Client: What is the target, and where does the antibody sit on it?

Consultant: It is a DUF1844 domain-containing protein from a Planctomycetota bacterium. The site is mostly helical, with a few loop residues, and mixes hydrophobic and charged side chains.

Client: Here is the target sequence: MPEDAQAKAAPEKEPPAGEEEKEMSFEEAVETPEAKFTILVSSLATQVLVSLGQIENPLSKKKEVDLKSARFSIDLLQMLSDKTRGNLTDIEKRYLDGVLYRLRMGYVEASK

And here is the starting antibody Fv: VH: EVQLVESGGGLVQPGGSLRLSCAASGFKLEDDDMVWVRQAPGKGLEWVAFIFLLGGLKYYADTMKGRFTISRDNSKNTLYLQMNSLRAEDTAVYYCTREYDPNPDLAVWGQGTLVTVSS VL: DIQMTQSPSSLSASVGDRVTITCSASSSVSDVYWYQQKPGKSPKPWIYRTSNLASGVPSRFSGSGSGTDFTLTISSLQPEDFATYYCQHISFTTTTFGQGTKVEIK

Predicted structure:
Amino acid sequence: MPEDAQAKAAPEKEPPAGEEEKEMSFEEAVETPEAKFTILVSSLATQVLVSLGQIENPLSKKKEVDLKSARFSIDLLQMLSDKTRGNLTDIEKRYLDGVLYRLRMGYVEASK
Amino acid sequence: EVQLVESGGGLVQPGGSLRLSCAASGFKLEDDDMVWVRQAPGKGLEWVAFIFLLGGLKYYADTMKGRFTISRDNSKNTLYLQMNSLRAEDTAVYYCTREYDPNPDLAVWGQGTLVTVSS
Amino acid sequence: DIQMTQSPSSLSASVGDRVTITCSASSSVSDVYWYQQKPGKSPKPWIYRTSNLASGVPSRFSGSGSGTDFTLTISSLQPEDFATYYCQHISFTTTTFGQGTKVEIK
């Protein structure tokens, strides 16, 4: 399915007002990323960041810490690392390793 | 082989706007998270904005929120920083960078582009 | 939200001197990163994850520390080491630099 259906959406957006809103531009909101391993990693990393309270929860609209959910999602990323061992490009492996390192640092900092 | 080249800096009046570009070569921008960092003349380094691979997540330093927008165009392999409502304190050299850990040798910095905000 | 404070802000030293630069975090961090920057150049990664030298960094440099207190040490200062050194803490969504320490020739 082509992505052009989103591009026809009405141009009714006004500029953002202040804080963290308008985090996704209109262009980015209608653009579907190519399905790649690094996008899967980034998506799981986003779930961890929500659970660490570093970005707001999309349902509650608040930054909330849920260390059990954060740990579970980090464990999913580690499982991906284990299952893909020896089968990643250099870029994919470096990205996954970097994401895991940074998320674990965030987990430790959130748990103090 | 791996390079980041910033452009689009220049002299602009307070309240004005400017768009910086960061052209990447030797890797695809869509494969990494990207950061803008700035350095005022004679001052230290200050992070500005961060964009995830999943291009919906962007983070800004508090002083830039609402004024600056980070984005990228994967078809052009180019990162952008749209700067609006510019102030004198935004005068700086702006760098784009690809930060990595655990291998810092893959951390790539551009040469920077100078933005001067002056009457 | 973590603040990184470097000390001293500048220092003057002679070739051959032992130089120590400190970086203090406002709360406990897992690791810090160090960059070397020369005038007119972009910063270069220098020390990563507190104590590991980046590729090409001379062995006279070392890093150490834990918790809130971290150091960069040059055992015998050389002419090419006169530069500004920055420490950095990275979280996933933010990064914080120290204000820098300028190392000058005496």

Consultant: Residues are numbered sequentially along each chain, with the antibody's marked VH or VL. Every structure and outcome here reflects a computer model's picture of the interface, not a laboratory measurement.

Client: The first candidate has tryptophan in place of VL Arg49 and phenylalanine in place of VL Thr93. How does it fare?

Consultant: The pair is expected to hurt. In CDR-L2, tryptophan rests against target Tyr101, as arginine does. In CDR-L3, phenylalanine meets target Leu49, Gln54 and Ile55, which threonine only grazes. However, VH Tyr59 leaves target Ile55, and VH Leu54 loses a backbone hydrogen bond to target Ser42, so the added bulk may displace useful contacts.

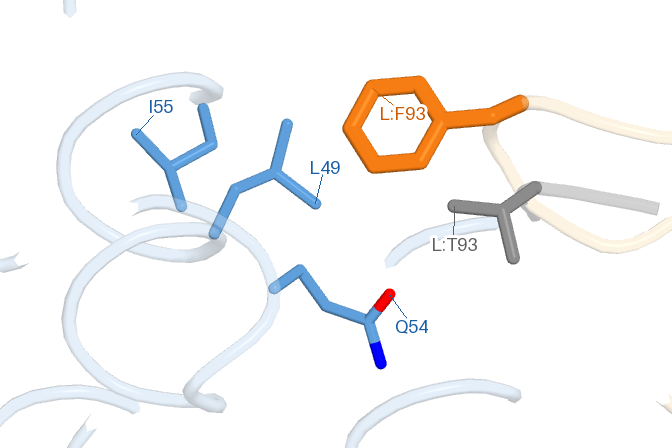
Phenylalanine in place of VL Thr93 near target Leu49, Gln54 and Ile55, with the old side chain gray, the new one orange and target residues blue. Each close-up shows one of several predicted models, with close polar atoms joined by dashes; a bond that most other predictions lack is treated as absent in the text.

Client: What about tyrosine in place of VH Asp31, in CDR-H1?

Consultant: Predicted binding is about the same, so the starting design stays. Tyrosine keeps the contact with target Ile91 but gives up a salt bridge to target Lys36. The antibody shifts, and gains and losses elsewhere may cancel out.

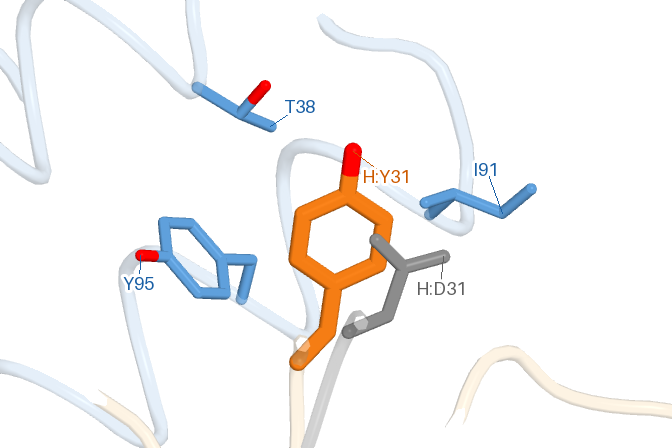
Tyrosine in place of VH Asp31 near target Thr38, Ile91 and Tyr95, with the old binder laid onto the new pose.

Client: And lysine in place of VH Leu53, in CDR-H2?

Consultant: That is predicted to impair binding. Leucine nestles against target Thr38, Ser42 and Tyr95, whereas lysine only brushes Tyr95 and the antibody docks differently. This starting arrangement seems to depend on the leucine's packing.

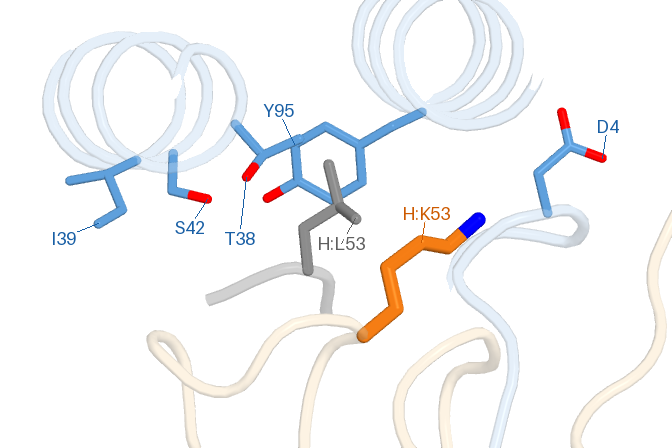
Lysine in place of VH Leu53, with target Thr38, Ile39, Ser42 and Tyr95.

Client: Suppose tyrosine in place of VH Asp31 comes with leucine in place of VH Asp101, in CDR-H3.

Consultant: Together they are expected to help greatly, making this the best design so far. The pose shifts, and the tyrosine lies against target Thr38 and Tyr95, with no bridge to Lys36. VH Asp101 hardly reaches the target, but leucine there meets target Tyr101 and Met105, plausible partners for a nonpolar side chain. Since tyrosine alone makes little difference, the leucine appears decisive, by itself or in partnership with it.

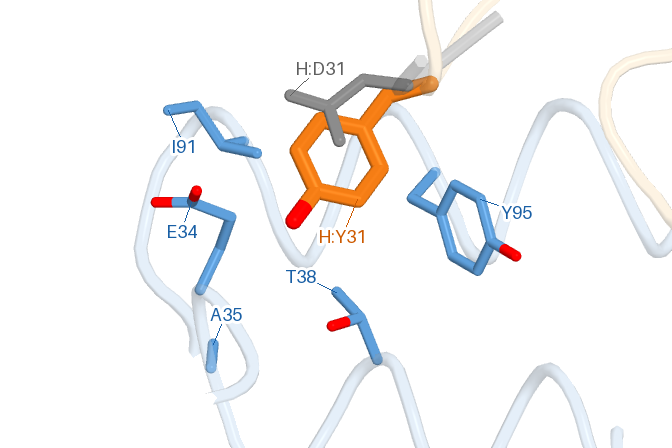
Tyrosine in place of VH Asp31 near target Thr38, Ile91 and Tyr95, with the old binder superimposed on the new pose.

Client: On that background, what does lysine in place of VH Leu53 do?

Consultant: Now it is predicted to improve binding, and it is carried forward. Both residues touch target Tyr95 and Val99, lysine presumably through its long hydrocarbon stem, so the contacts do not explain the gain. The position has different neighbours in this pose, which may be why the same change fares differently.

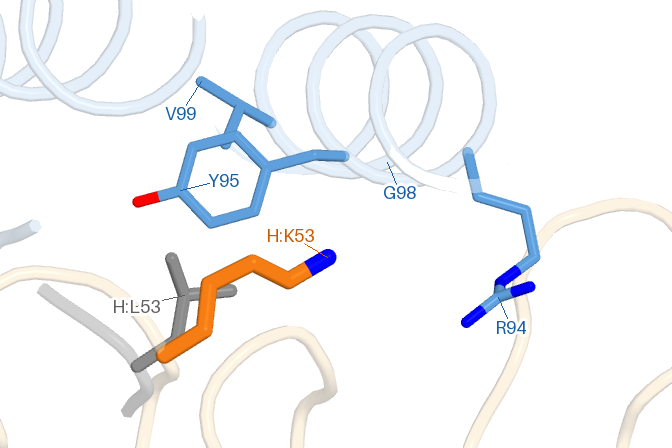
Lysine in place of VH Leu53, with target Arg94, Tyr95, Gly98 and Val99.

Client: Next is threonine in place of VL Phe92, in CDR-L3.

Consultant: It is expected to hurt badly. Phenylalanine sits among target Leu49, Leu52, Gln54, Arg102, Leu103 and Gly106, with backbone hydrogen bonds to Arg102 and Glu109. Threonine retains only the packing against Arg102 and Gly106, and is probably too small to cover this partly hydrophobic patch.

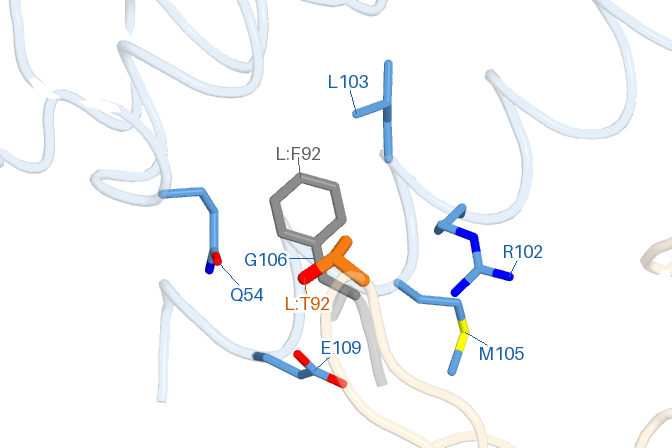
Threonine in place of VL Phe92 near target Arg102, Leu103 and Gly106, with the old binder laid onto the new pose.

Client: How about threonine in place of VH Tyr31, with glutamate in place of VL Phe92?

Consultant: This candidate is predicted to impair binding. Threonine keeps target Tyr95 but loses Thr38 and Ile91. Glutamate holds on to target Gln54, Gly106 and Glu109 but loses the leucines and Arg102. Each change removes an aromatic ring's packing, so either could be responsible.

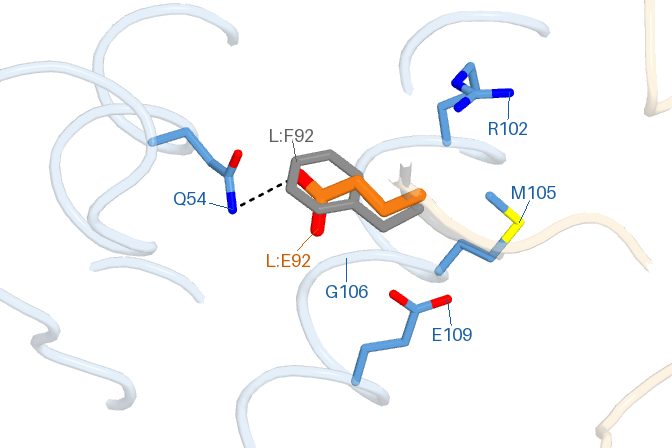
Glutamate in place of VL Phe92 near target Gln54, Gly106 and Glu109, with the old binder overlaid on the new pose.

Client: What happens with arginine in place of VL Ser91?

Consultant: It is expected to make little difference, and is not kept. This CDR-L3 position retains its backbone hydrogen bond to target Arg102 and adds a salt bridge to target Glu109. The bridge may only repay the cost of drawing two charges away from water.

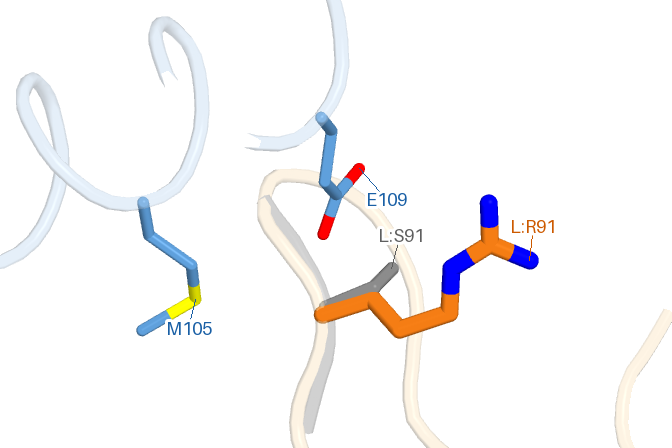
Arginine in place of VL Ser91, with target Met105 and Glu109.

Client: And valine in place of VH Leu54, in CDR-H2?

Consultant: That change is expected to help, and it joins the best design so far. Leucine touches target Ser42, Ala45, Leu49 and Val99, while valine, in a shifted pose, touches just Ala45 and Leu49. A smaller hydrophobic side chain may let the loop settle more comfortably, though the contacts alone do not show why.

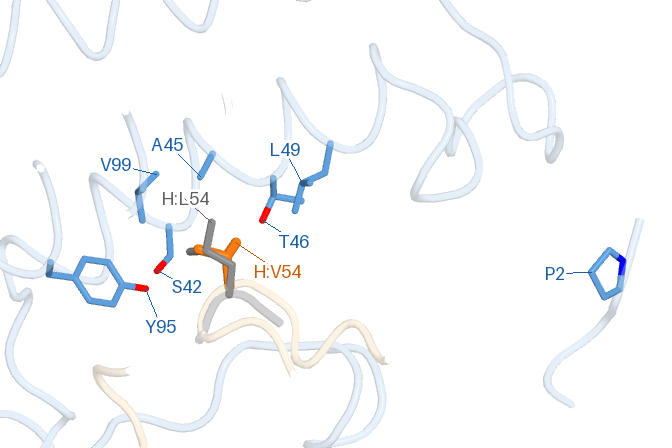
Valine in place of VH Leu54, with target Ser42, Ala45, Leu49 and Val99.

Client: Consider phenylalanine in place of VH Tyr31, glutamate in place of VH Val54 and serine in place of VL Phe92.

Consultant: The combination is predicted to impair binding. Phenylalanine preserves the tyrosine's contacts with target Thr38, Ile91 and Tyr95. Glutamate loses target Ala45 and Leu49, and serine hydrogen bonds to target Glu109 but supplies none of the ring's packing. The two polar replacements are the likelier causes, although neither is isolated.

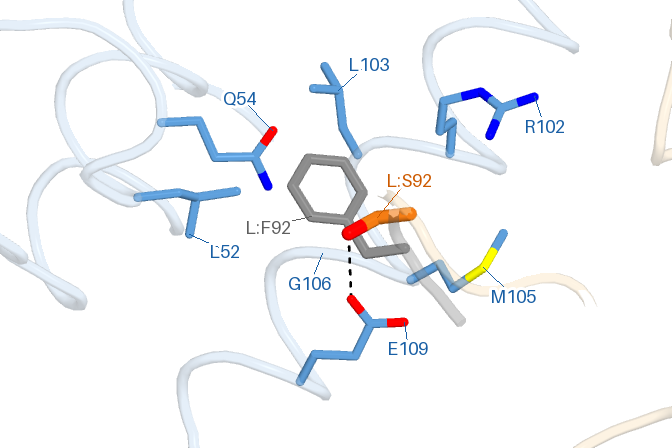
Serine in place of VL Phe92, with target Leu52, Arg102, Leu103 and Glu109.

Client: What does lysine in place of VH Asp33, in CDR-H1, do?

Consultant: It is predicted to impair binding severely. Aspartate forms a salt bridge with target Arg102, which lysine scarcely touches, probably because like charges repel. As the pose shifts, VH Phe50 also loses that arginine, and VH Phe52 loses target Leu49 and Leu103.

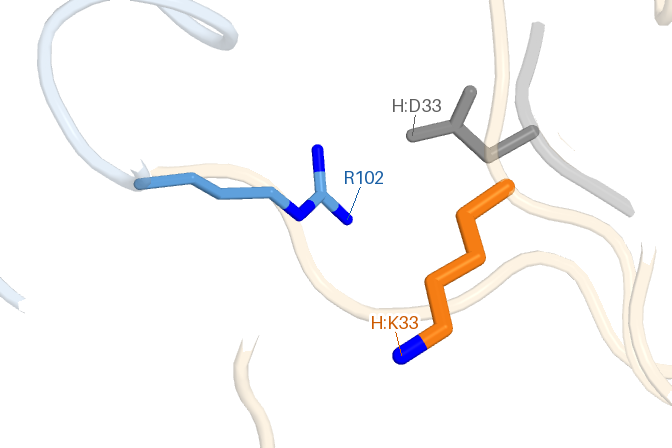
Lysine in place of VH Asp33 near target Arg102, with the old binder laid onto the new pose.

Client: And valine in place of VL Ile90, in CDR-L3?

Consultant: Predicted binding is essentially unchanged, so isoleucine stays. It only skims target Arg102 and Met105, and valine skims Met105, leaving little contact to gain or lose.

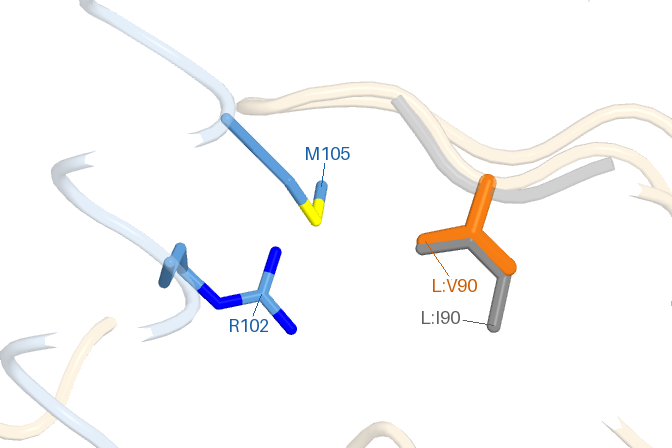
Valine in place of VL Ile90, with target Arg102 and Met105.

Client: What about tyrosine in place of both VH Asp33 and VH Arg98, the latter in CDR-H3?

Consultant: The pair is expected to hurt a great deal. VH Tyr33 lies against target Arg102 and hydrogen bonds to it, but the salt bridge is gone. VH Tyr98 makes similar contacts with target Arg94, removing a close pairing of positive charges. Given the lysine result at VH position 33, losing the acid is the likelier cause, though the other change may contribute.

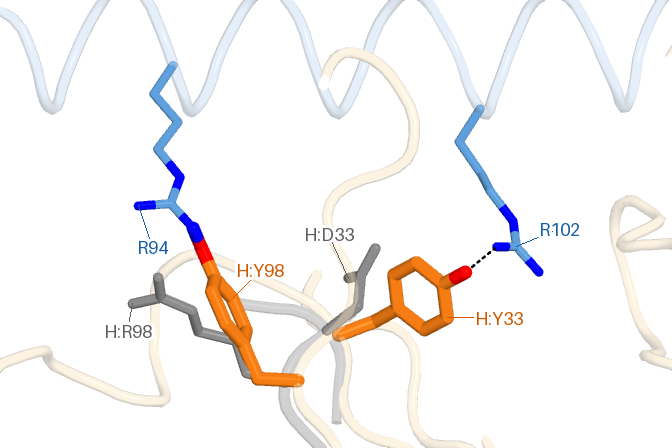
Tyrosines in place of VH Asp33 and VH Arg98 near target Arg94 and Arg102, with the old binder superimposed on the new pose.

Client: Another candidate has leucine in place of VH Gly55, glutamate in place of VL Asp31 and valine in place of VL Ile90.

Consultant: These are predicted to improve binding, and all three are kept. Neither the glycine nor the aspartate has a steady target contact. Leucine in CDR-H2 now reaches target Thr46, and the longer glutamate in CDR-L1 hydrogen bonds to target Tyr101, while valine stays marginal. Added reach is a plausible explanation, but the pose also shifts, bringing VH Tyr100 against target Gly98, and no single change can take the credit.

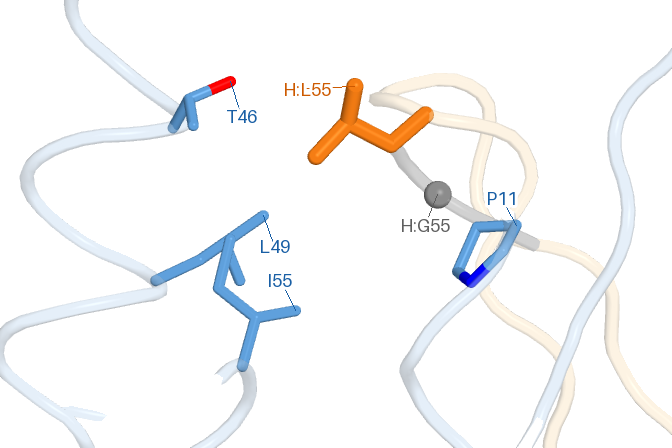
Leucine in place of VH Gly55, with target Thr46, Leu49 and Ile55.

Client: Within CDR-H2, what about methionine in place of VH Leu55, phenylalanine in place of VH Leu57 and isoleucine in place of VH Tyr59?

Consultant: That set is expected to hurt. Methionine still touches target Thr46, and phenylalanine keeps target Leu49 and Ile55 while adding Gln54. Isoleucine, however, cannot make the tyrosine's hydrogen bond to Gln54, and VL Phe92 loses its backbone bond to target Arg102. Those losses may outweigh the extra packing.

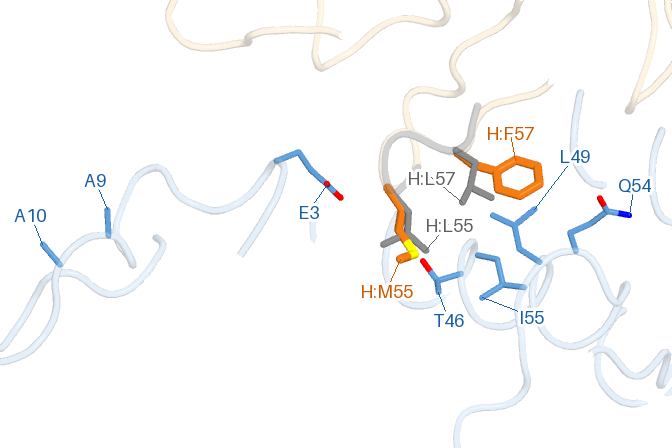
Phenylalanine in place of VH Leu57 and methionine in place of VH Leu55, with target Thr46, Leu49, Gln54 and Ile55.

Client: Which design is best overall?

Consultant: The one carrying VH Tyr31, Lys53, Val54, Leu55 and Leu101, with VL Glu31 and Val90. It is predicted to bind far better than the start, and its interface is modelled with confidence.

Its sequence is: VH: EVQLVESGGGLVQPGGSLRLSCAASGFKLEYDDMVWVRQAPGKGLEWVAFIFKVLGLKYYADTMKGRFTISRDNSKNTLYLQMNSLRAEDTAVYYCTREYLPNPDLAVWGQGTLVTVSS VL: DIQMTQSPSSLSASVGDRVTITCSASSSVSEVYWYQQKPGKSPKPWIYRTSNLASGVPSRFSGSGSGTDFTLTISSLQPEDFATYYCQHVSFTTTTFGQGTKVEIK

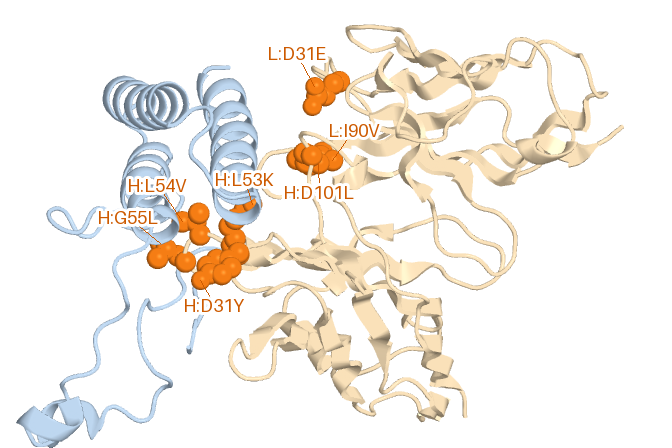
The whole final complex, with the target pale blue, the binder pale orange and side chains that differ from the start as orange spheres.

Client: So what does this target want from a binder?

Consultant: The predictions most clearly favor an acid at VH 33, facing target Arg102, and a large aromatic side chain at VL 92, covering target Leu49, Arg102 and Leu103. They also favor leucine at VH 101 against target Tyr101, together with an aromatic ring at VH 31 against target Tyr95. A compact hydrophobic residue suits VH 54, while lysine suits VH 53 only once the changes at VH 31 and 101 are present. Longer reach from VH 55 and VL 31, and keeping VH Tyr59's hydrogen bond, have support only from combined changes.

They argue against removing or reversing the charge at VH 33, putting small or polar residues at VL 92, and assuming that extra bulk near target Gln54 and Ile55 helps simply because it touches more.